A tryptophan on one of the target's helices is the landmark of this site, a broad aromatic surface with a tyrosine beside it and an aspartate one turn along. The target is a protein from Alphaproteobacteria annotated as an aldolase, and the binder is a 122-residue nanobody. All structures and binding effects here are computed estimates that only experiment could confirm.

The target sequence is: MPNKKLSTTHEVNHALMTELEFKAVARRNKLLGYWLGDMMGLDEAAAEDYAIQVVYSDLEEPGDEDVIRKVMADIGENNLDVSEENIRQELDHLIRVARGQIEDESQ

The starting nanobody is: QVQLVESGGGLVQAGASLRLSCAASGSTSGVAITLMGWYRQAPGKQRELVAAIWRGTGTTNYADSVKGRFTISRDRAKNMVYLQMNSLKPEDTAVYYCNFELRSPGSSSESWGQGTQVTVSS

Predicted starting complex, target first:
Amino acid sequence: MPNKKLSTTHEVNHALMTELEFKAVARRNKLLGYWLGDMMGLDEAAAEDYAIQVVYSDLEEPGDEDVIRKVMADIGENNLDVSEENIRQELDHLIRVARGQIEDESQ
Amino acid sequence: QVQLVESGGGLVQAGASLRLSCAASGSTSGVAITLMGWYRQAPGKQRELVAAIWRGTGTTNYADSVKGRFTISRDRAKNMVYLQMNSLKPEDTAVYYCNFELRSPGSSSESWGQGTQVTVSS
């Protein structure tokens, strides 16, 4: 490739990294939803519906505060013994899992 | 609290197929089964991951040595995991172990089966 196409390659790589991170955040939120759905005792269909709700709750604002607000409300409604600190720790764990999954799928 | 039992192992000739099953029993109160998988250990070697599947999403991961030949699947409602092993080679001879990861708020643990022997003769 000519050297001028190297700058185009960097722009494509940046856009791909941004797309991959967007996918990873959505995957993380889906994993979180399944985790909480199991603790709520949801059946298979209800757990899938819940996980989708968690994914969609995080589409409006930068950062994780929308998803945290959503799941903390659901935790309270279901009397689960899960703190906001537990959720933040689980999000940190699950983003690493999700990034690995998305990376593997992109190859 | 969660106990795993494997089945489906045996002695087969190279090129044959086997299907392993793993059933979970016991209480999952307060925990979620998140990752389900198969590991194997051949004589004189360390235990290695063969395949894993995320219980909720169904996302899979395979060791390079089995890609295209083995297929992991699960029955989410029954907490069962399966390994379809096709085109078996003598190199696949090992004890196969089922493993479930369990996660609760702020912690994780895992459960292992007792193992099932797979022997592939040339």

Numbering runs sequentially along each chain rather than by an antibody convention. The target's tryptophan is W35, and the binder approaches it from both CDR1 and CDR3. In CDR1, A32 rests against target W35 and D38. In CDR3, P105 nestles among target W35, M39, V82 and N86, while R103 pairs with target E90. CDR2 lays W54 over target L31 and V97, and its R55 joins framework R76 in forming salt bridges to target D38. Each design is compared with the incumbent, the best so far, which at first is this starting sequence.

The first design makes the replacement T57I in CDR2, and computed binding is essentially unchanged. The threonine lies against target Y34, and the larger, nonpolar isoleucine keeps that contact while reaching R27. Binder R103 gains a hydrogen bond to target H93, but A32 slips off target D38 and W54 off target L31, so gains and losses may cancel.

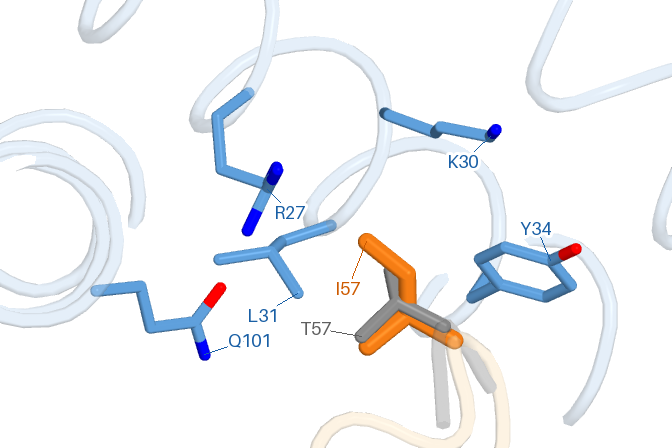
T57I beside target R27, L31 and Y34, with the old side chain gray, the new one orange and target residues blue. In every panel, a dashed line is a polar contact in that particular model; the description keeps to bonds found in a majority of the models.

With R103L in CDR3, computed binding goes down sharply. The arginine forms a salt bridge with target E90, leans on H93 and makes a backbone hydrogen bond to W35. Leucine is shorter and cannot pair with a carboxylate, and the model no longer places the binder reliably. The lost charge pair is a likely cause.

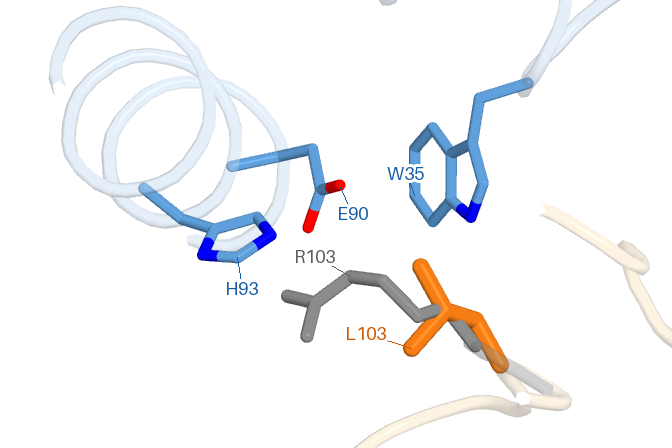
R103L laid onto the earlier design's pose, near target W35, E90 and H93.

Combining T59D in CDR2 with P105G in CDR3 gives a design that the calculation disfavors. T59 had touched target Q101, and P105 had filled the space among target W35, M39, V82 and N86. Glycine removes the ring and loosens the loop, while aspartate brings negative charge toward an acidic target. No dependable pose emerges, and either replacement could be responsible.

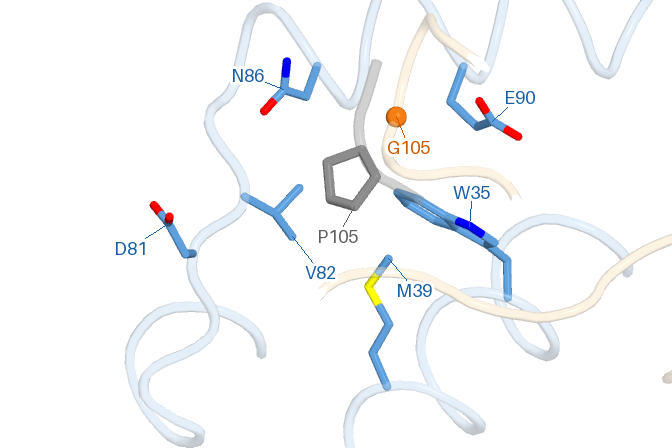
P105G among target W35, M39, V82 and N86.

A32V in CDR1 together with G56W in CDR2 leaves the nanobody about as likely to bind, by the model. Valine meets target W35 and D38 just as alanine does, and the tryptophan settles against target Y34, which the glycine only grazed. Meanwhile binder W54, T59 and R76 lose their contacts with target L31, Q101 and Y34 respectively. The added bulk seems to trade contacts without net benefit.

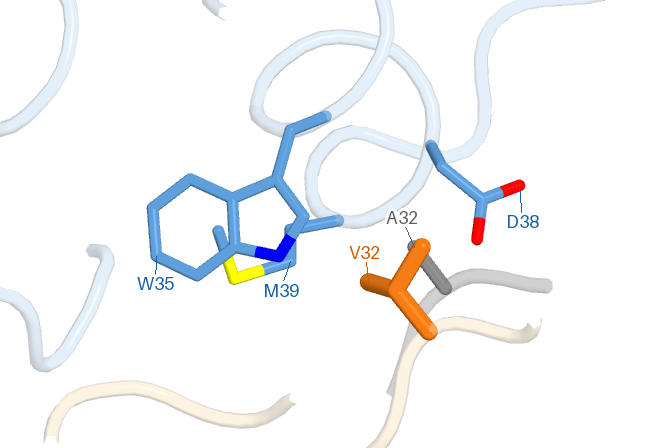
A32V next to target W35, D38 and M39.

The replacement R103H is strongly disfavored by the calculation. Histidine can form hydrogen bonds, but it is shorter than arginine and mostly neutral at physiological pH, making it a poor substitute in the salt bridge to target E90. As with leucine, the binder has no reliable placement, suggesting that this position needs reach and positive charge.

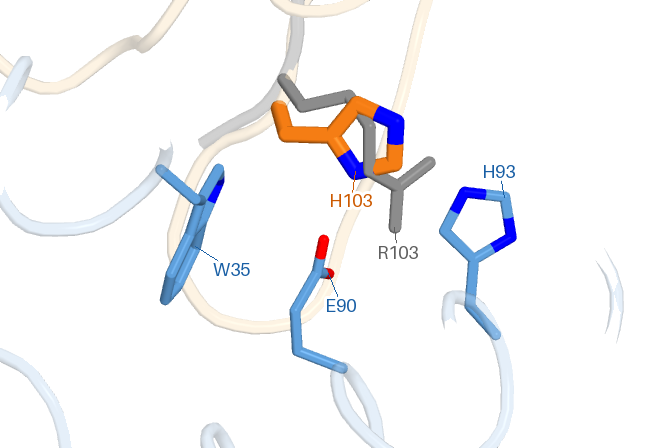
R103H with target W35, E90 and H93.

W54K, in CDR2, makes the nanobody much less likely to bind, by the model. The tryptophan covers target L31 and V97, a nonpolar patch well suited to a flat ring. Lysine offers a thin, flexible chain with a charged tip, and the predicted pose becomes uncertain.

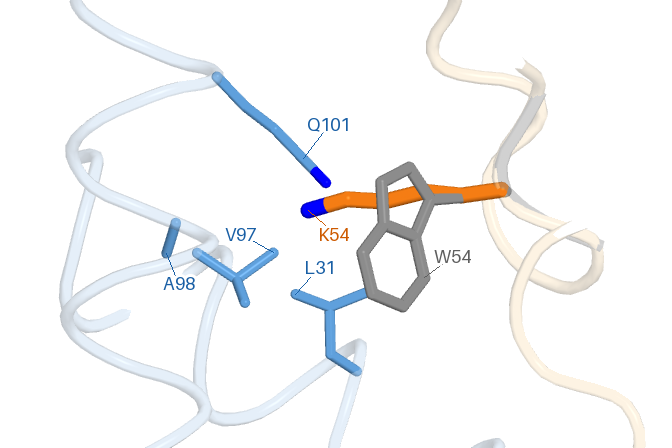
W54K laid onto the earlier design's pose, near target L31, V97 and Q101.

Computed binding also goes down steeply with W54A, again without a trustworthy pose. Alanine adds no charge, but its methyl group is too small to span target L31 and V97. Taken with the lysine result, this points to the loss of the large ring as the common problem.

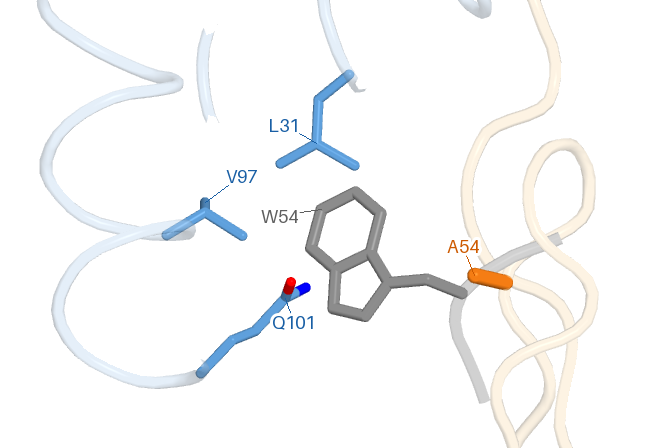
W54A facing target L31, V97 and Q101.

The next design carries S29R and G30N in CDR1, and the calculation is indifferent to it. Position 29 makes no lasting contact as serine or arginine, and the asparagine gives up only the glycine's faint touch on target M39. This stretch seems to lie at the margin of the interface.

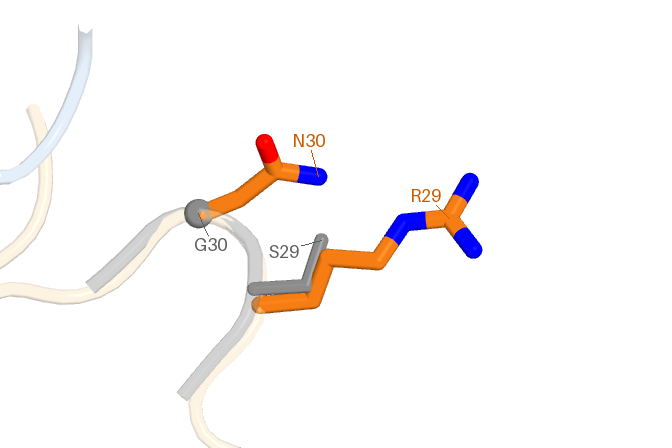
G30N and S29R, with no target residue close enough to be drawn.

When S29R is paired with T57I, computed binding stays about level. R29 again finds no partner. I57 moves from the threonine's place by target Y34 to lie along R27, K30 and L31, while binder W54 loses L31. This looks like another exchange of contacts, and the starting sequence remains the incumbent.

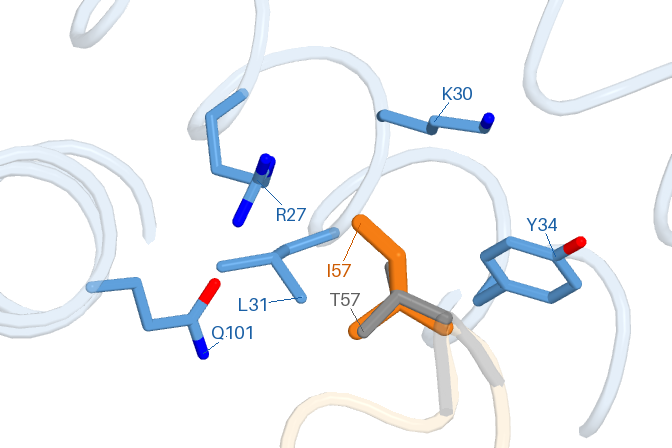
T57I alongside target R27, K30, L31 and Y34.

T34W in CDR1 with T57M in CDR2 is less likely to bind, by the model. Binder T34 only brushes target W35, and T57 rests on target Y34. Both replacements are larger and might crowd this helix, but without a well-defined pose the contacts cannot explain the result or separate the two.

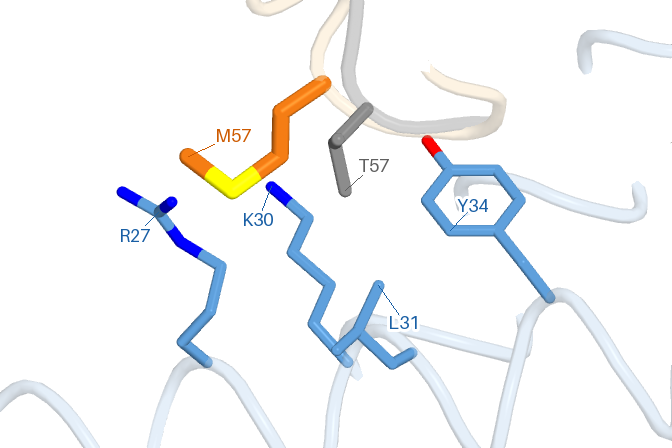
T57M near target R27, K30, L31 and Y34.

With S29R and G56W together, computed binding goes up substantially. Where glycine hardly reached target Y34, W56 now lies against L31, Y34 and W35 and donates a hydrogen bond to D38. Tryptophan suits such a spot, with a ring for the nonpolar surface and an NH for the carboxylate. Around it, binder W54 shifts from target L31 toward Q101, T59 and R103 gain hydrogen bonds to target E105 and H93, and T57 and R76 come away from target Y34.

Since R29 still makes no steady contact, W56 is the more plausible source of the gain. Neither replacement is tested alone, however, and G56W gave no benefit alongside A32V. Both are carried forward in the new incumbent.

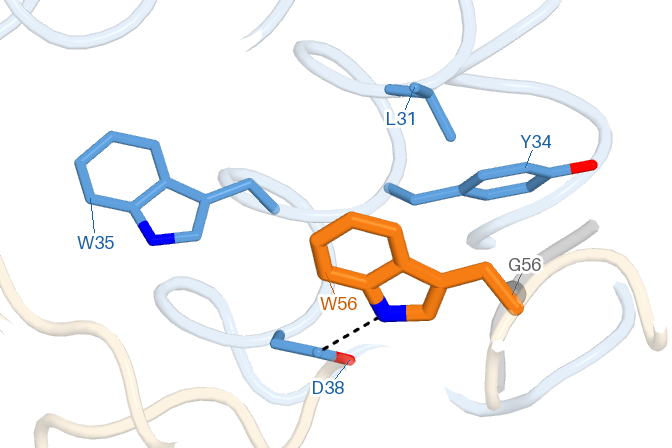
G56W with target L31, Y34, W35 and D38.

On this background, T57I is favored by the calculation. The threonine now only skims target L31, Y34 and Q101, whereas isoleucine sits against L31 and R27, whose long stem offers nonpolar surface. The same replacement made no difference earlier, so its value depends on context. Perhaps, with W56 occupying Y34, isoleucine now adds contact without costing any. The incumbent becomes S29R, G56W and T57I.

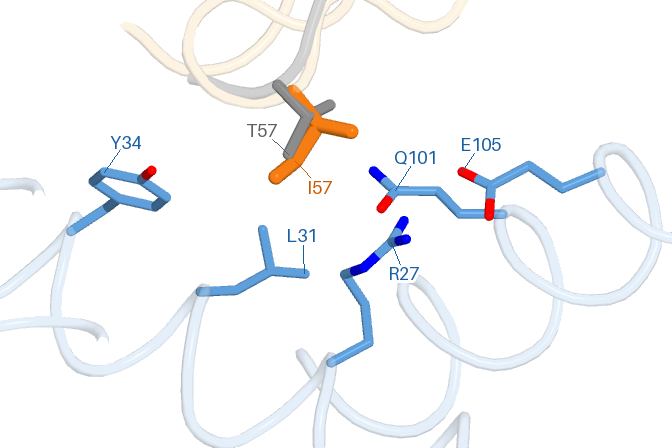
T57I near target R27, L31, Y34 and Q101.

Adding G30N produces no appreciable change in computed binding. Asparagine, like the glycine before it, makes only glancing contact with target M39. The position appears to tolerate a side chain without profiting from it, and the incumbent keeps G30.

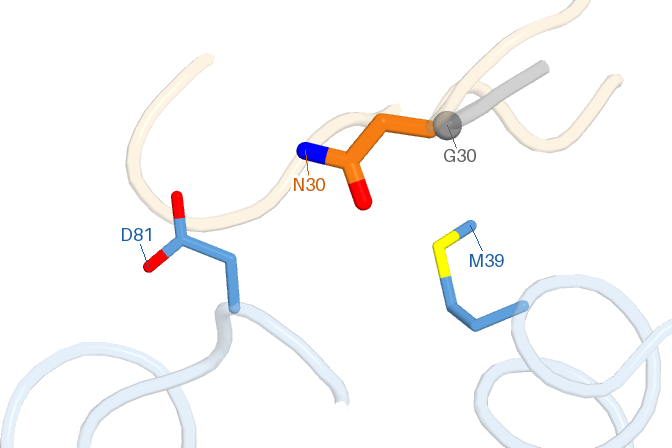
G30N near target M39 and D81.

A32V, now made alone on the incumbent, sends computed binding down. Alanine touches target D38, valine touches both D38 and W35, and binder T59 gains contact with target Q101 and E105. These additions do not explain the decline. One possibility is that a branched side chain fits poorly where binder W56 uses the same W35 and D38, which would also fit the flat result of the earlier A32V and G56W pair.

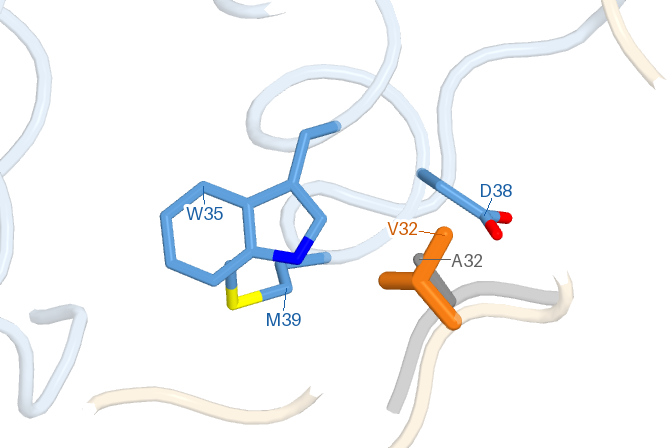
A32V against target W35, D38 and M39.

The calculation heavily disfavors G106A in CDR3. The glycine lightly touches target N86 and Q89, and the alanine keeps no steady contact. Elsewhere binder A32 gains target W35, while W56 loses target L31. These shifts seem small for such an effect. Glycine can adopt backbone angles that are costly for alanine, and the loop may need that freedom next to P105.

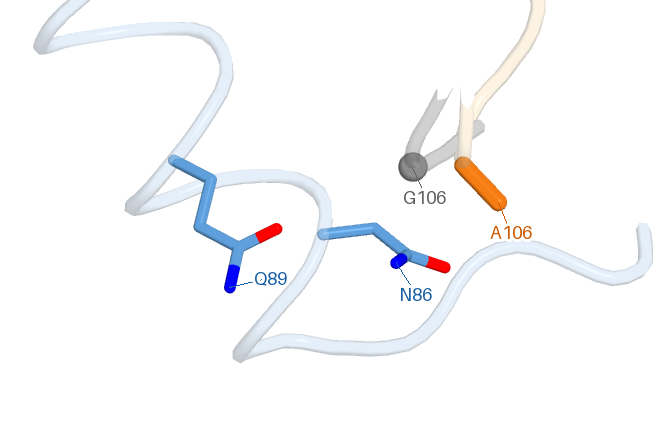
G106A beside target N86 and Q89.

A design with A32V and L35N, both in CDR1, is far less likely to bind, by the model. V32 spreads over target W35, D38 and M39, but binder W56 loses both its contact with target L31 and its hydrogen bond to D38. Binder position 35 has no steady target contact as either residue. The drop exceeds that of A32V alone, so L35N appears to add harm, at least in this combination, perhaps by weakening the nanobody's own support for its loops.

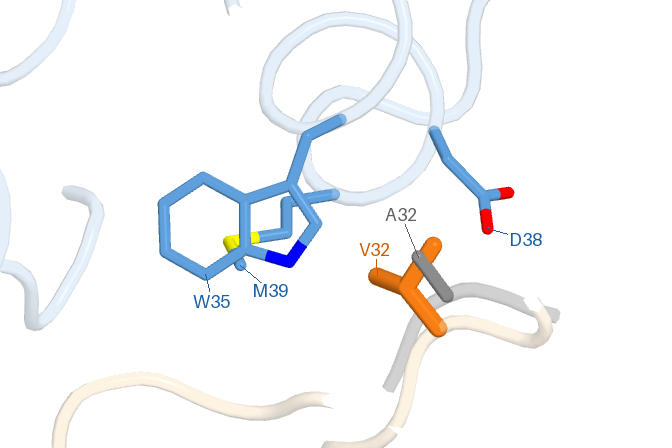
A32V with target W35, D38 and M39.

On making R103Q, computed binding goes down a long way. Glutamine keeps a hydrogen bond to target H93 and touches W35, but the salt bridge to E90 is gone, and binder W56 comes away from target L31 and W35. A neutral hydrogen-bonding group thus seems unable to stand in for the arginine, in keeping with the leucine and histidine results.

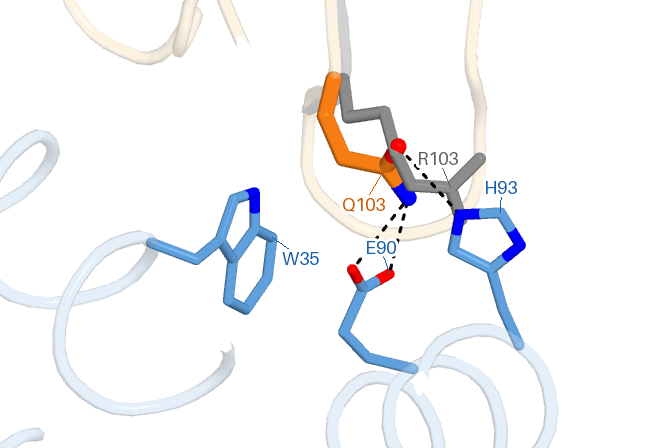
R103Q among target W35, E90 and H93.

The best design overall carries S29R, G56W and T57I. Its computed binding is far above that of the starting nanobody, although the predicted interface is only moderately confident. In this model, binder R55 keeps its salt bridge to target D38, while framework R76 pairs with target E44.

Its sequence is: QVQLVESGGGLVQAGASLRLSCAASGSTRGVAITLMGWYRQAPGKQRELVAAIWRWIGTTNYADSVKGRFTISRDRAKNMVYLQMNSLKPEDTAVYYCNFELRSPGSSSESWGQGTQVTVSS

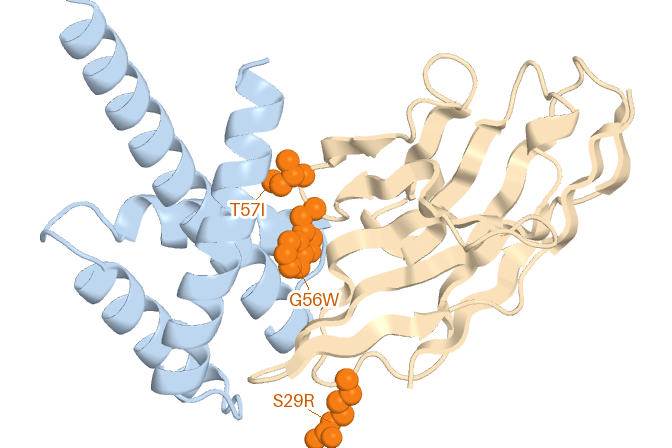
The final complex, with the target pale blue, the binder pale orange and the side chains that differ from the start shown as orange spheres.

For this target, the predictions favor a binder that covers the exposed nonpolar faces of the helices and meets the neighboring acids with arginine. CDR2 supplies much of the cover, with a large aromatic ring at 54 over target V97 and Q101, and a tryptophan at 56 that lies on target L31, Y34 and W35 while hydrogen bonding to D38. With that tryptophan in place, isoleucine at 57 is favored against target R27 and L31. In CDR3, the calculation wants arginine at 103 for target E90 and H93, and glycine at 106. Binder P105, R55 and R76 also carry modelled contacts and look worth keeping, though none is tested alone.

The predictions argue against removing the charge at binder 103, giving up the ring at 54, or adding even a methyl group at 106. They prefer alanine to valine at 32 beside W56, and they suggest keeping leucine at 35. Positions 29 and 30 tolerate the replacements tried but offer little direct contact. Extra contact alone is a poor guide here, since the favored designs add it while keeping the arginine on target E90 and the tryptophan at 56 fully seated.